# Exploring a minibinder against a gp53-like tail fiber domain

Our target was the putative tail fiber protein gp53-like C-terminal domain-containing protein from Enterobacterales.

Here is the target sequence: MKNLGLKEGAKLAAAEGLLNSDGYITIPMIVNGVPKKWIFQWMTGPICNKEDVTYPVLQFPLAFPNMCLIALTATKGDDTKFSDQVFQVSSWTNSEVKVFPQWFGTGSQGLCYPLIIAIGY

And here is the starting minibinder: MTDLELFFEARRVQREVNQGVIKGDPKASAASELVKEMQQIIQRGARAGTFSAEEKKEAVAYIKRILSQL

In silico complex, binder last:
């Protein structure tokens, strides 16, 4: 018995990716009979260790053709100093994410940068 | 060119190559190894908070070389 959905899935391109410190992986799949690519991306942004500065908008390694479903951030702290800085996701588009660096303490701060994961299609 | 300007120009070039790879462009696929090398310089400087003059020169050379292949 042939299933047309299985035939379409067997013709999908292989998963592709850029396996580097900033990168992506694409996973071909069929959603409701339609070929789609699930996209997982990861990246880091530059150091931010200043109060009262606007952190620049970060471009994803690959623009999502349809939608960025979710973007997450964490803080990479300094190995040698306490850091009271936390990055928060403010918003995202299909091609970019905006994060806000929040400083909770006073005194010397270590070098911090944001870690970002974005998932979509 | 400031450190941030270099960082974001490198990111723009990386994205252009990645978009071409997804579309099956063989020129973009051939440039992807240069993107990996450029990214190592860019990430080191961005995480250190500064680029040396030599690093900027090298990164700009990668950018030009990548763009010439597209």
């Amino acid at each position: 018995m042939k299933n047309l959905g299985l035939k379409e899935g067997a013709k999908l391109a292989a998963a592709e990716g850029l396996l580097n410190s900033d990168g992506y992986i694409t996973i071909p799949m069929i959603v409701n009979g339609v070929p789609k690519k699930w996209i997982f991306q990861w990246m880091t942004g530059p150091i931010c260790n200043k109060e009262d500065v606007t952190y620049p908008v970060l471009q994803f390694p690959l623009a999502f053709p349809n939608m960025c479903l979710i973007a997450l951030t964490a803080t990479k702290g300094d190995d040698t100093k306490f850091s009271d800085q936390v990055f928060q996701v403010s918003s995202w588009t299909n091609s970019e994410v905006k994060v806000f660096p929040q400083w909770f303490g006073t005194g010397s701060q270590g070098l911090c940068y944001p870690l970002i994961i974005a998932i979509g299609y | 060119m400031t450190d941030l300007e270099l960082f974001f120009e490198a990111r723009r070039v990386q994205r252009e190559v990645n978009q071409g790879v997804i579309k099956g462009d063989p020129k973009a696929s051939a440039a992807s190894e240069l993107v990996k090398e450029m990214q190592q310089i860019i990430q080191r400087g961005a995480r250190a908070g500064t680029f040396s003059a030599e690093e900027k020169k090298e990164a700009v050379a990668y950018i030009k070389r990548i763009l010439s292949q597209l």

All the structures were modeled, and every effect on binding is a prediction that no experiment has tested.

## 1. A46V and R47K

We began with A46V and R47K in the binder's second helix. A46 rested on target P46 and shared a backbone hydrogen bond with target I47, while R47 hydrogen-bonded to target T44 and lay against target Y113.

With these mutations, predicted affinity held, and the starting design remained the running best. V46 met target Y113, while K47 only grazed the surface. New contacts may have offset the lost ones.

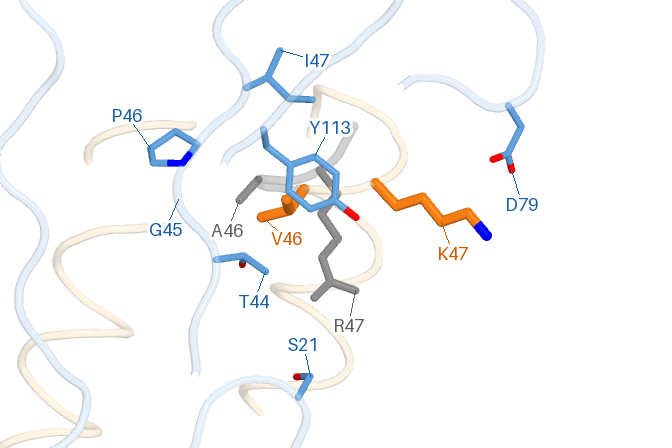
R47K and A46V near target T44, P46, I47 and Y113, with old side chains in gray, new ones in orange and target residues in blue. The close-ups each come from a single predicted structure, whose polar contacts are dashed; the description keeps to bonds found in a majority of the models.

## 2. I22V and A46K

Next came I22V, in the first helix, together with A46K. I22 had leaned on target Y24 and L62, and A46 on target P46.

Predicted affinity following these mutations turned out higher, making this the running best. V22 kept its packing and added a hydrogen bond from its backbone to target K37. K46 retained alanine's contacts and added a salt bridge to target D22 and hydrogen bonds to target T44. Lysine's reach and charge plausibly suited that polar patch, although this variant could not separate the two mutations.

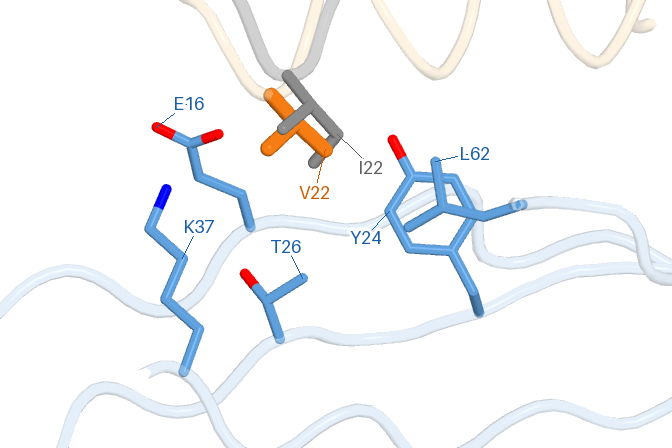
I22V near target Y24, K37 and L62.

## 3. Q43G

Q43G removed a second-helix side chain that touched target S21 and hydrogen-bonded to target D22.

Relative to the running best, this variant was predicted to bind worse, and it was dropped. Glycine made no lasting contact, and binder K46 lost its backbone bond to target I47. The cost may have come from letting go of the target loop, or from glycine's tendency to loosen a helix.

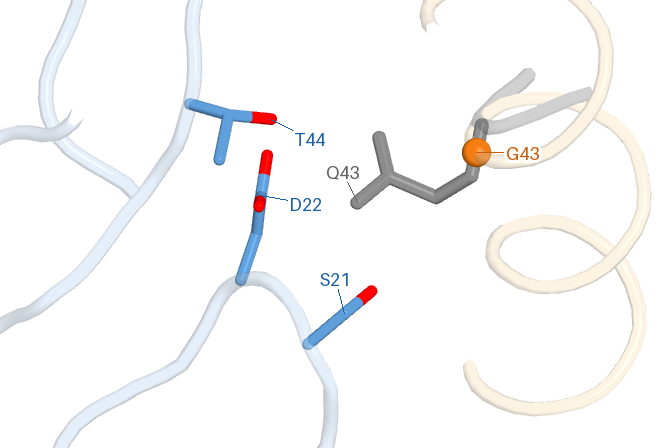
Q43G near target S21, D22 and T44.

## 4. N18R and A48S

This variant paired N18R in the first helix with A48S in the second. N18 sat against target Y24 and hydrogen-bonded to the backbone of target P61, whereas A48 only brushed target I47.

As a result of the pair, predicted affinity fell sharply, and neither was kept. The binder could not be placed reliably, so we had no new contacts to read. Arginine may have been too large for asparagine's site, but neither mutation was tested alone.

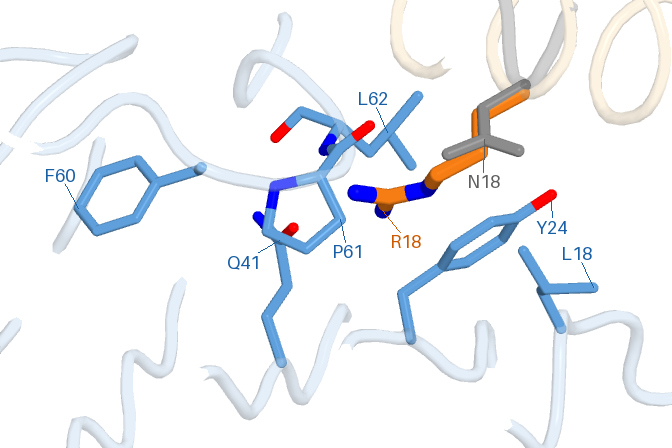
N18R, laid onto the earlier design's pose, near target Y24, P61 and L62.

## 5. K46L

K46L replaced the lysine that engaged target D22, T44, P46 and I47 with a hydrophobic residue.

Computed affinity following K46L turned out far lower, so lysine stayed. Leucine preserved only the packing on target P46. Here we had position 46 in isolation, and the result suggested that hydrophobic bulk could not substitute for the salt bridge and hydrogen bonds.

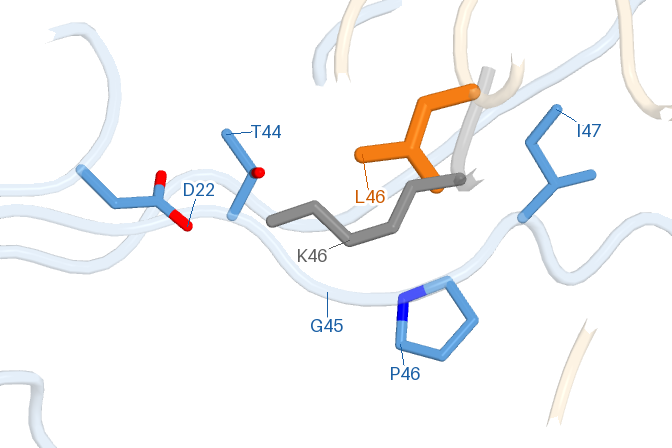
K46L near target D22, T44, P46 and I47.

## 6. Q43D

Q43D put an acid in place of the glutamine that touched target S21 and hydrogen-bonded to target D22.

Relative to the running best, Q43D was predicted to bind better, and it was carried forward. Aspartate hydrogen-bonded to target S21, while binder Q39 traded its bonds to the target backbone for one to target D22. Notice that D43 also sat near the negative charge of that same aspartate. Perhaps the new bonds outweighed the repulsion, which binder K46 may have softened.

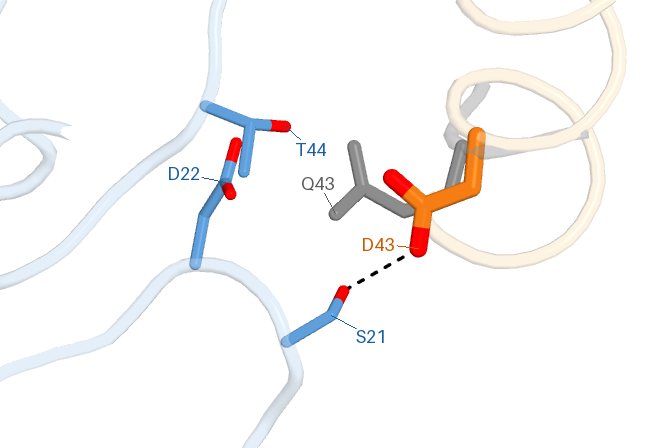
Q43D near target S21, D22 and T44.

## 7. R15D

Back in the first helix, R15D reversed a charge. The arginine had hydrogen-bonded to the backbone of target F60 and S95 and rested against the latter.

As a result of R15D, modeled affinity dropped steeply, and arginine was retained. Aspartate made a hydrogen bond to the backbone of target A63 instead. The likely trouble was that a short carboxylate could not donate hydrogen bonds to backbone carbonyls as arginine did.

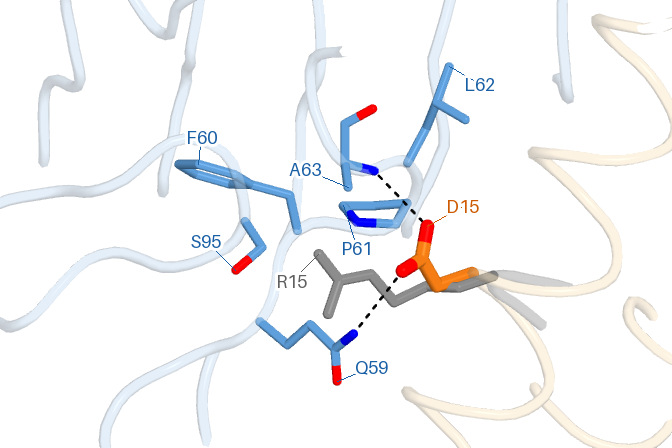
R15D near target F60, A63 and S95.

## 8. K36V

K36V shortened a second-helix residue that lay across target L18 and N20.

Expected affinity following K36V was essentially unchanged, and the running best stood. Valine still touched target N20 but no longer reached target L18. Apparently neither that contact nor the positive charge contributed much.

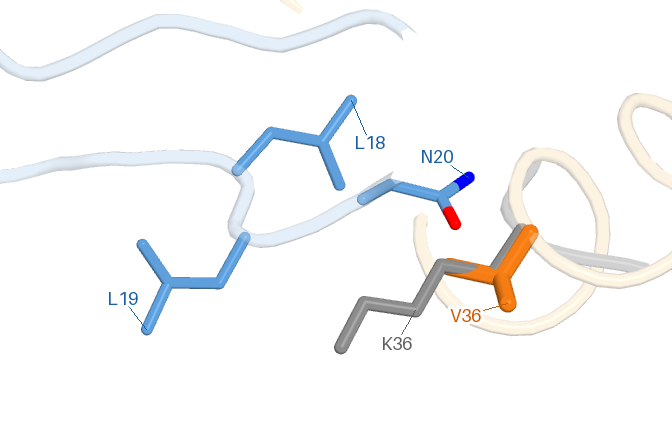
K36V near target L18, L19 and N20.

## 9. F7S and Q19R

F7S and Q19R both fell in the first helix. F7 had pressed against target P46, while Q19 scarcely reached target L62.

Relative to the running best, the pair was expected to bind far worse, and it was discarded. S7 had no stable contact, and R19 remained as marginal as glutamine. Exchanging a hydrophobic side chain for a small polar one may have hurt, though the added charge at position 19 could also have been responsible.

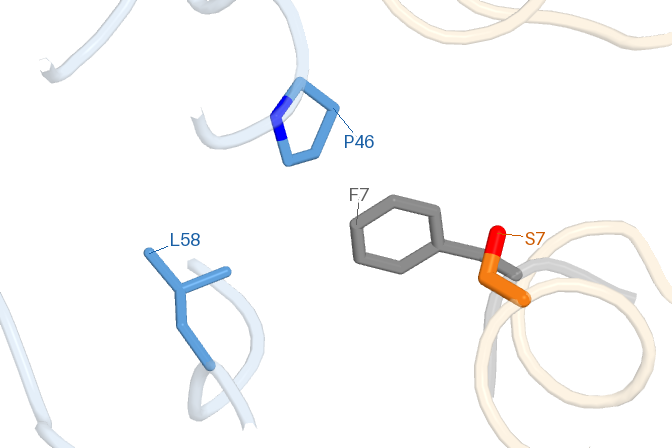
F7S near target P46 and L58.

## 10. R11K and K46A

R11K and K46A altered both residues that formed salt bridges with target D22. R11, in the first helix, also met target Q59 and P61, hydrogen-bonding to the former's backbone. K46 also held target T44, P46 and I47.

As a result of these mutations, predicted affinity decreased greatly, and both were left behind. K11 kept the salt bridge but lost target Q59 and P61, and A46 merely skimmed target I47. Binder R15 also lost its bond to target F60. A single salt bridge apparently could not replace the wider network, though the share due to R11K remained unknown.

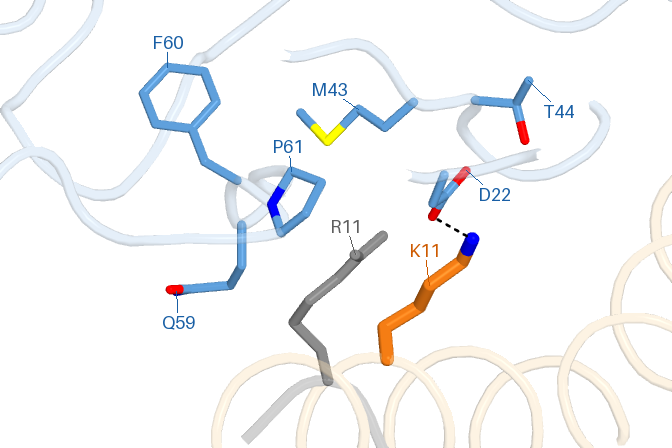
R11K near target D22, Q59 and P61.

## 11. Q69L

Q69L took us to the third helix, where glutamine had no persistent contact with the target.

Modeled affinity following Q69L turned out about the same, so glutamine stayed. Leucine found no partner either, presumably because this position lay away from the interface.

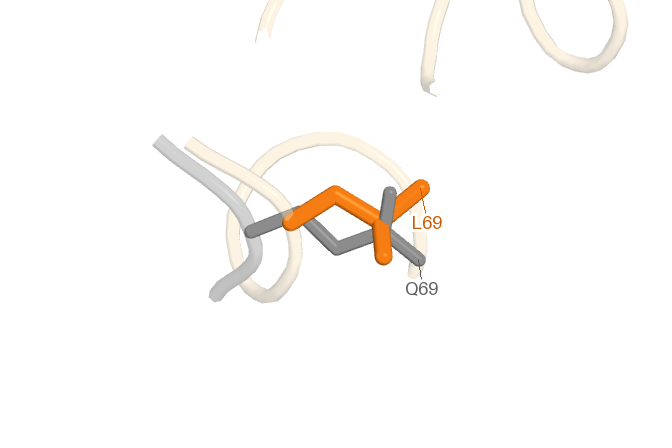
Q69L, with no target residue close enough to draw.

## 12. R15M

R15M put a long, uncharged side chain where arginine bonded to the backbone of target F60 and S95.

Relative to the running best, R15M was predicted to bind worse, and it was not adopted. Methionine settled against target Q59, P61 and A63 without those hydrogen bonds. The penalty was smaller than with aspartate, suggesting that packing recovered part of what arginine provided.

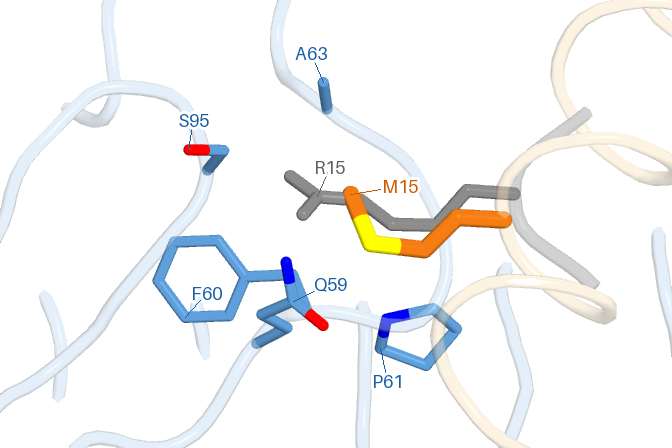
R15M near target Q59, F60, P61, A63 and S95.

## 13. S32T

S32T added a methyl group to a second-helix serine that made no regular contact with the target.

As a result of S32T, predicted affinity increased, giving us a new running best. Threonine just brushed target L18. A little extra hydrophobic contact may have helped, but so faint a touch did not really explain the gain.

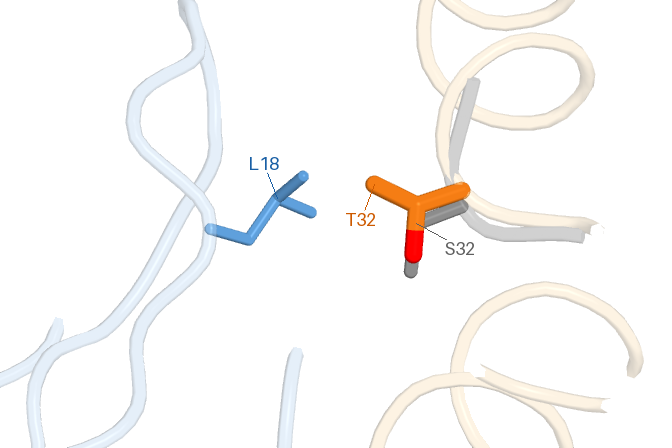
S32T near target L18.

## 14. F7I

F7I replaced the aromatic ring that now lay against target P46 and L58.

Computed affinity following F7I came out about level, and phenylalanine was kept. Isoleucine made only glancing contact with target P46, so the ring's close packing seemed dispensable. Hydrophobic character may have been enough, although the comparison with serine was clouded by Q19R.

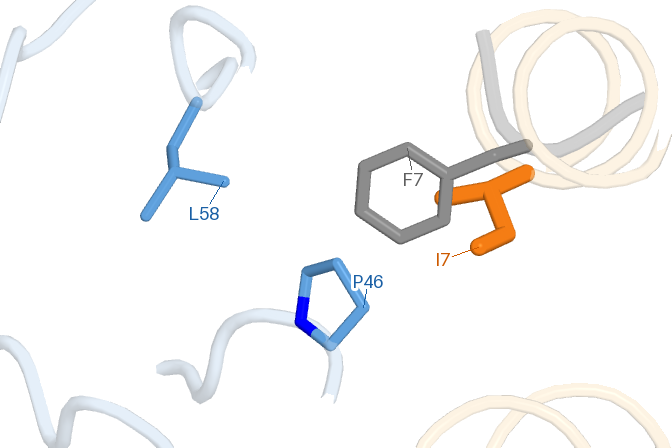
F7I near target P46 and L58.

## 15. D43Q and K46A

D43Q and K46A restored two starting residues. D43 had hydrogen-bonded to target S21, and K46 had engaged target D22, T44, P46 and I47.

Relative to the running best, this variant was predicted to bind much worse, and it was set aside. Q43 hydrogen-bonded to target D22, and A46 kept target P46 and I47, but lysine's salt bridge and its bonds to target T44 vanished. Both reversals plausibly contributed, given the earlier single mutations at these positions.

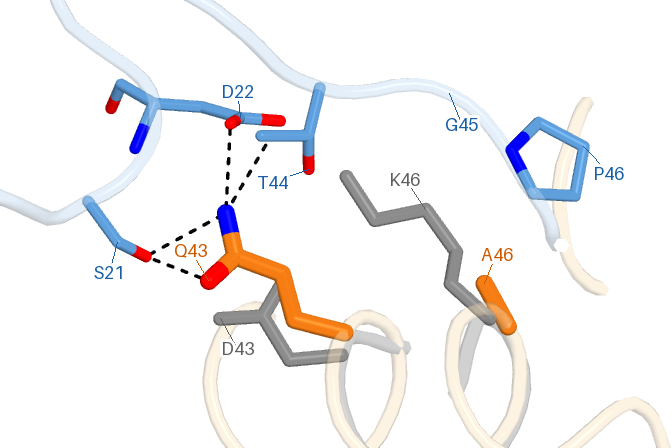
K46A and D43Q near target S21, D22, T44 and P46.

## 16. A48V

A48V enlarged a second-helix alanine that lightly touched target I47.

With A48V, predicted affinity held steady, and alanine stayed. Valine's contact was just as faint, while binder R47 lost its hydrogen bond to target T44 and binder K46 gained packing there. Position 48 seemed too peripheral for the added bulk to matter.

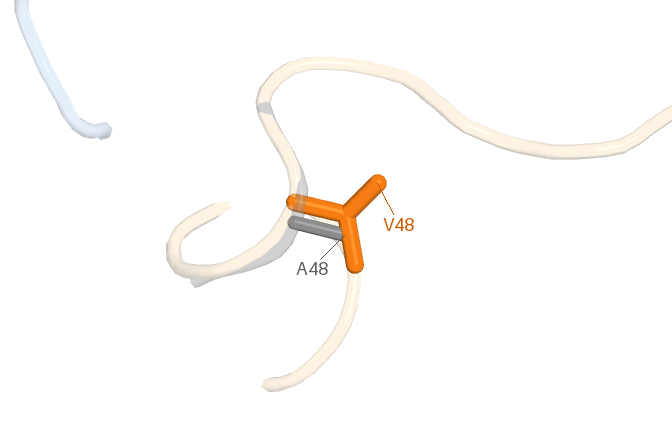
A48V, with no target residue near enough to be shown.

## What this target wanted

The best design overall was variant 13, which carried I22V, S32T, Q43D and A46K. It was predicted to bind far better than the start, with a confidently modeled interface.

Here is its sequence: MTDLELFFEARRVQREVNQGVVKGDPKASAATELVKEMQQIIDRGKRAGTFSAEEKKEAVAYIKRILSQL

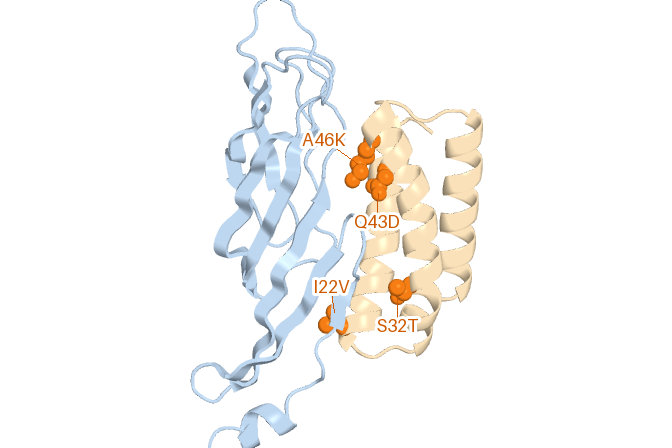
The whole final complex, with the target in pale blue, the binder in pale orange and side chains that differ from the start as orange spheres.

So what did the predictions favor? On the binder's second helix, they favored lysine at 46, bridging target D22 and T44 while lying on target P46, and aspartate at 43, hydrogen-bonding to target S21. Threonine was preferred to serine at 32, for reasons that remained unclear.

On the first helix, they favored arginine at 15, a long hydrogen-bond donor for the backbone of target F60 and S95. The best design also used R11 to pair with target D22, a compact polar N18 beside target Y24 and P61, and a hydrophobic V22 against target Y24 and L62, though these positions were changed only in pairs. Position 7 accepted either phenylalanine or isoleucine.

The predictions argued against glycine at 43, leucine at 46, and aspartate or methionine at 15. Paired mutations also cast doubt on serine at 7, lysine at 11, arginine at 18 and a return to alanine at 46. Hydrophobic replacements at 36, 48 and 69 brought no predicted gain. Above all, the models favored polar side chains with the reach and chemistry to bond to the target's S21–D22 loop and its exposed backbone.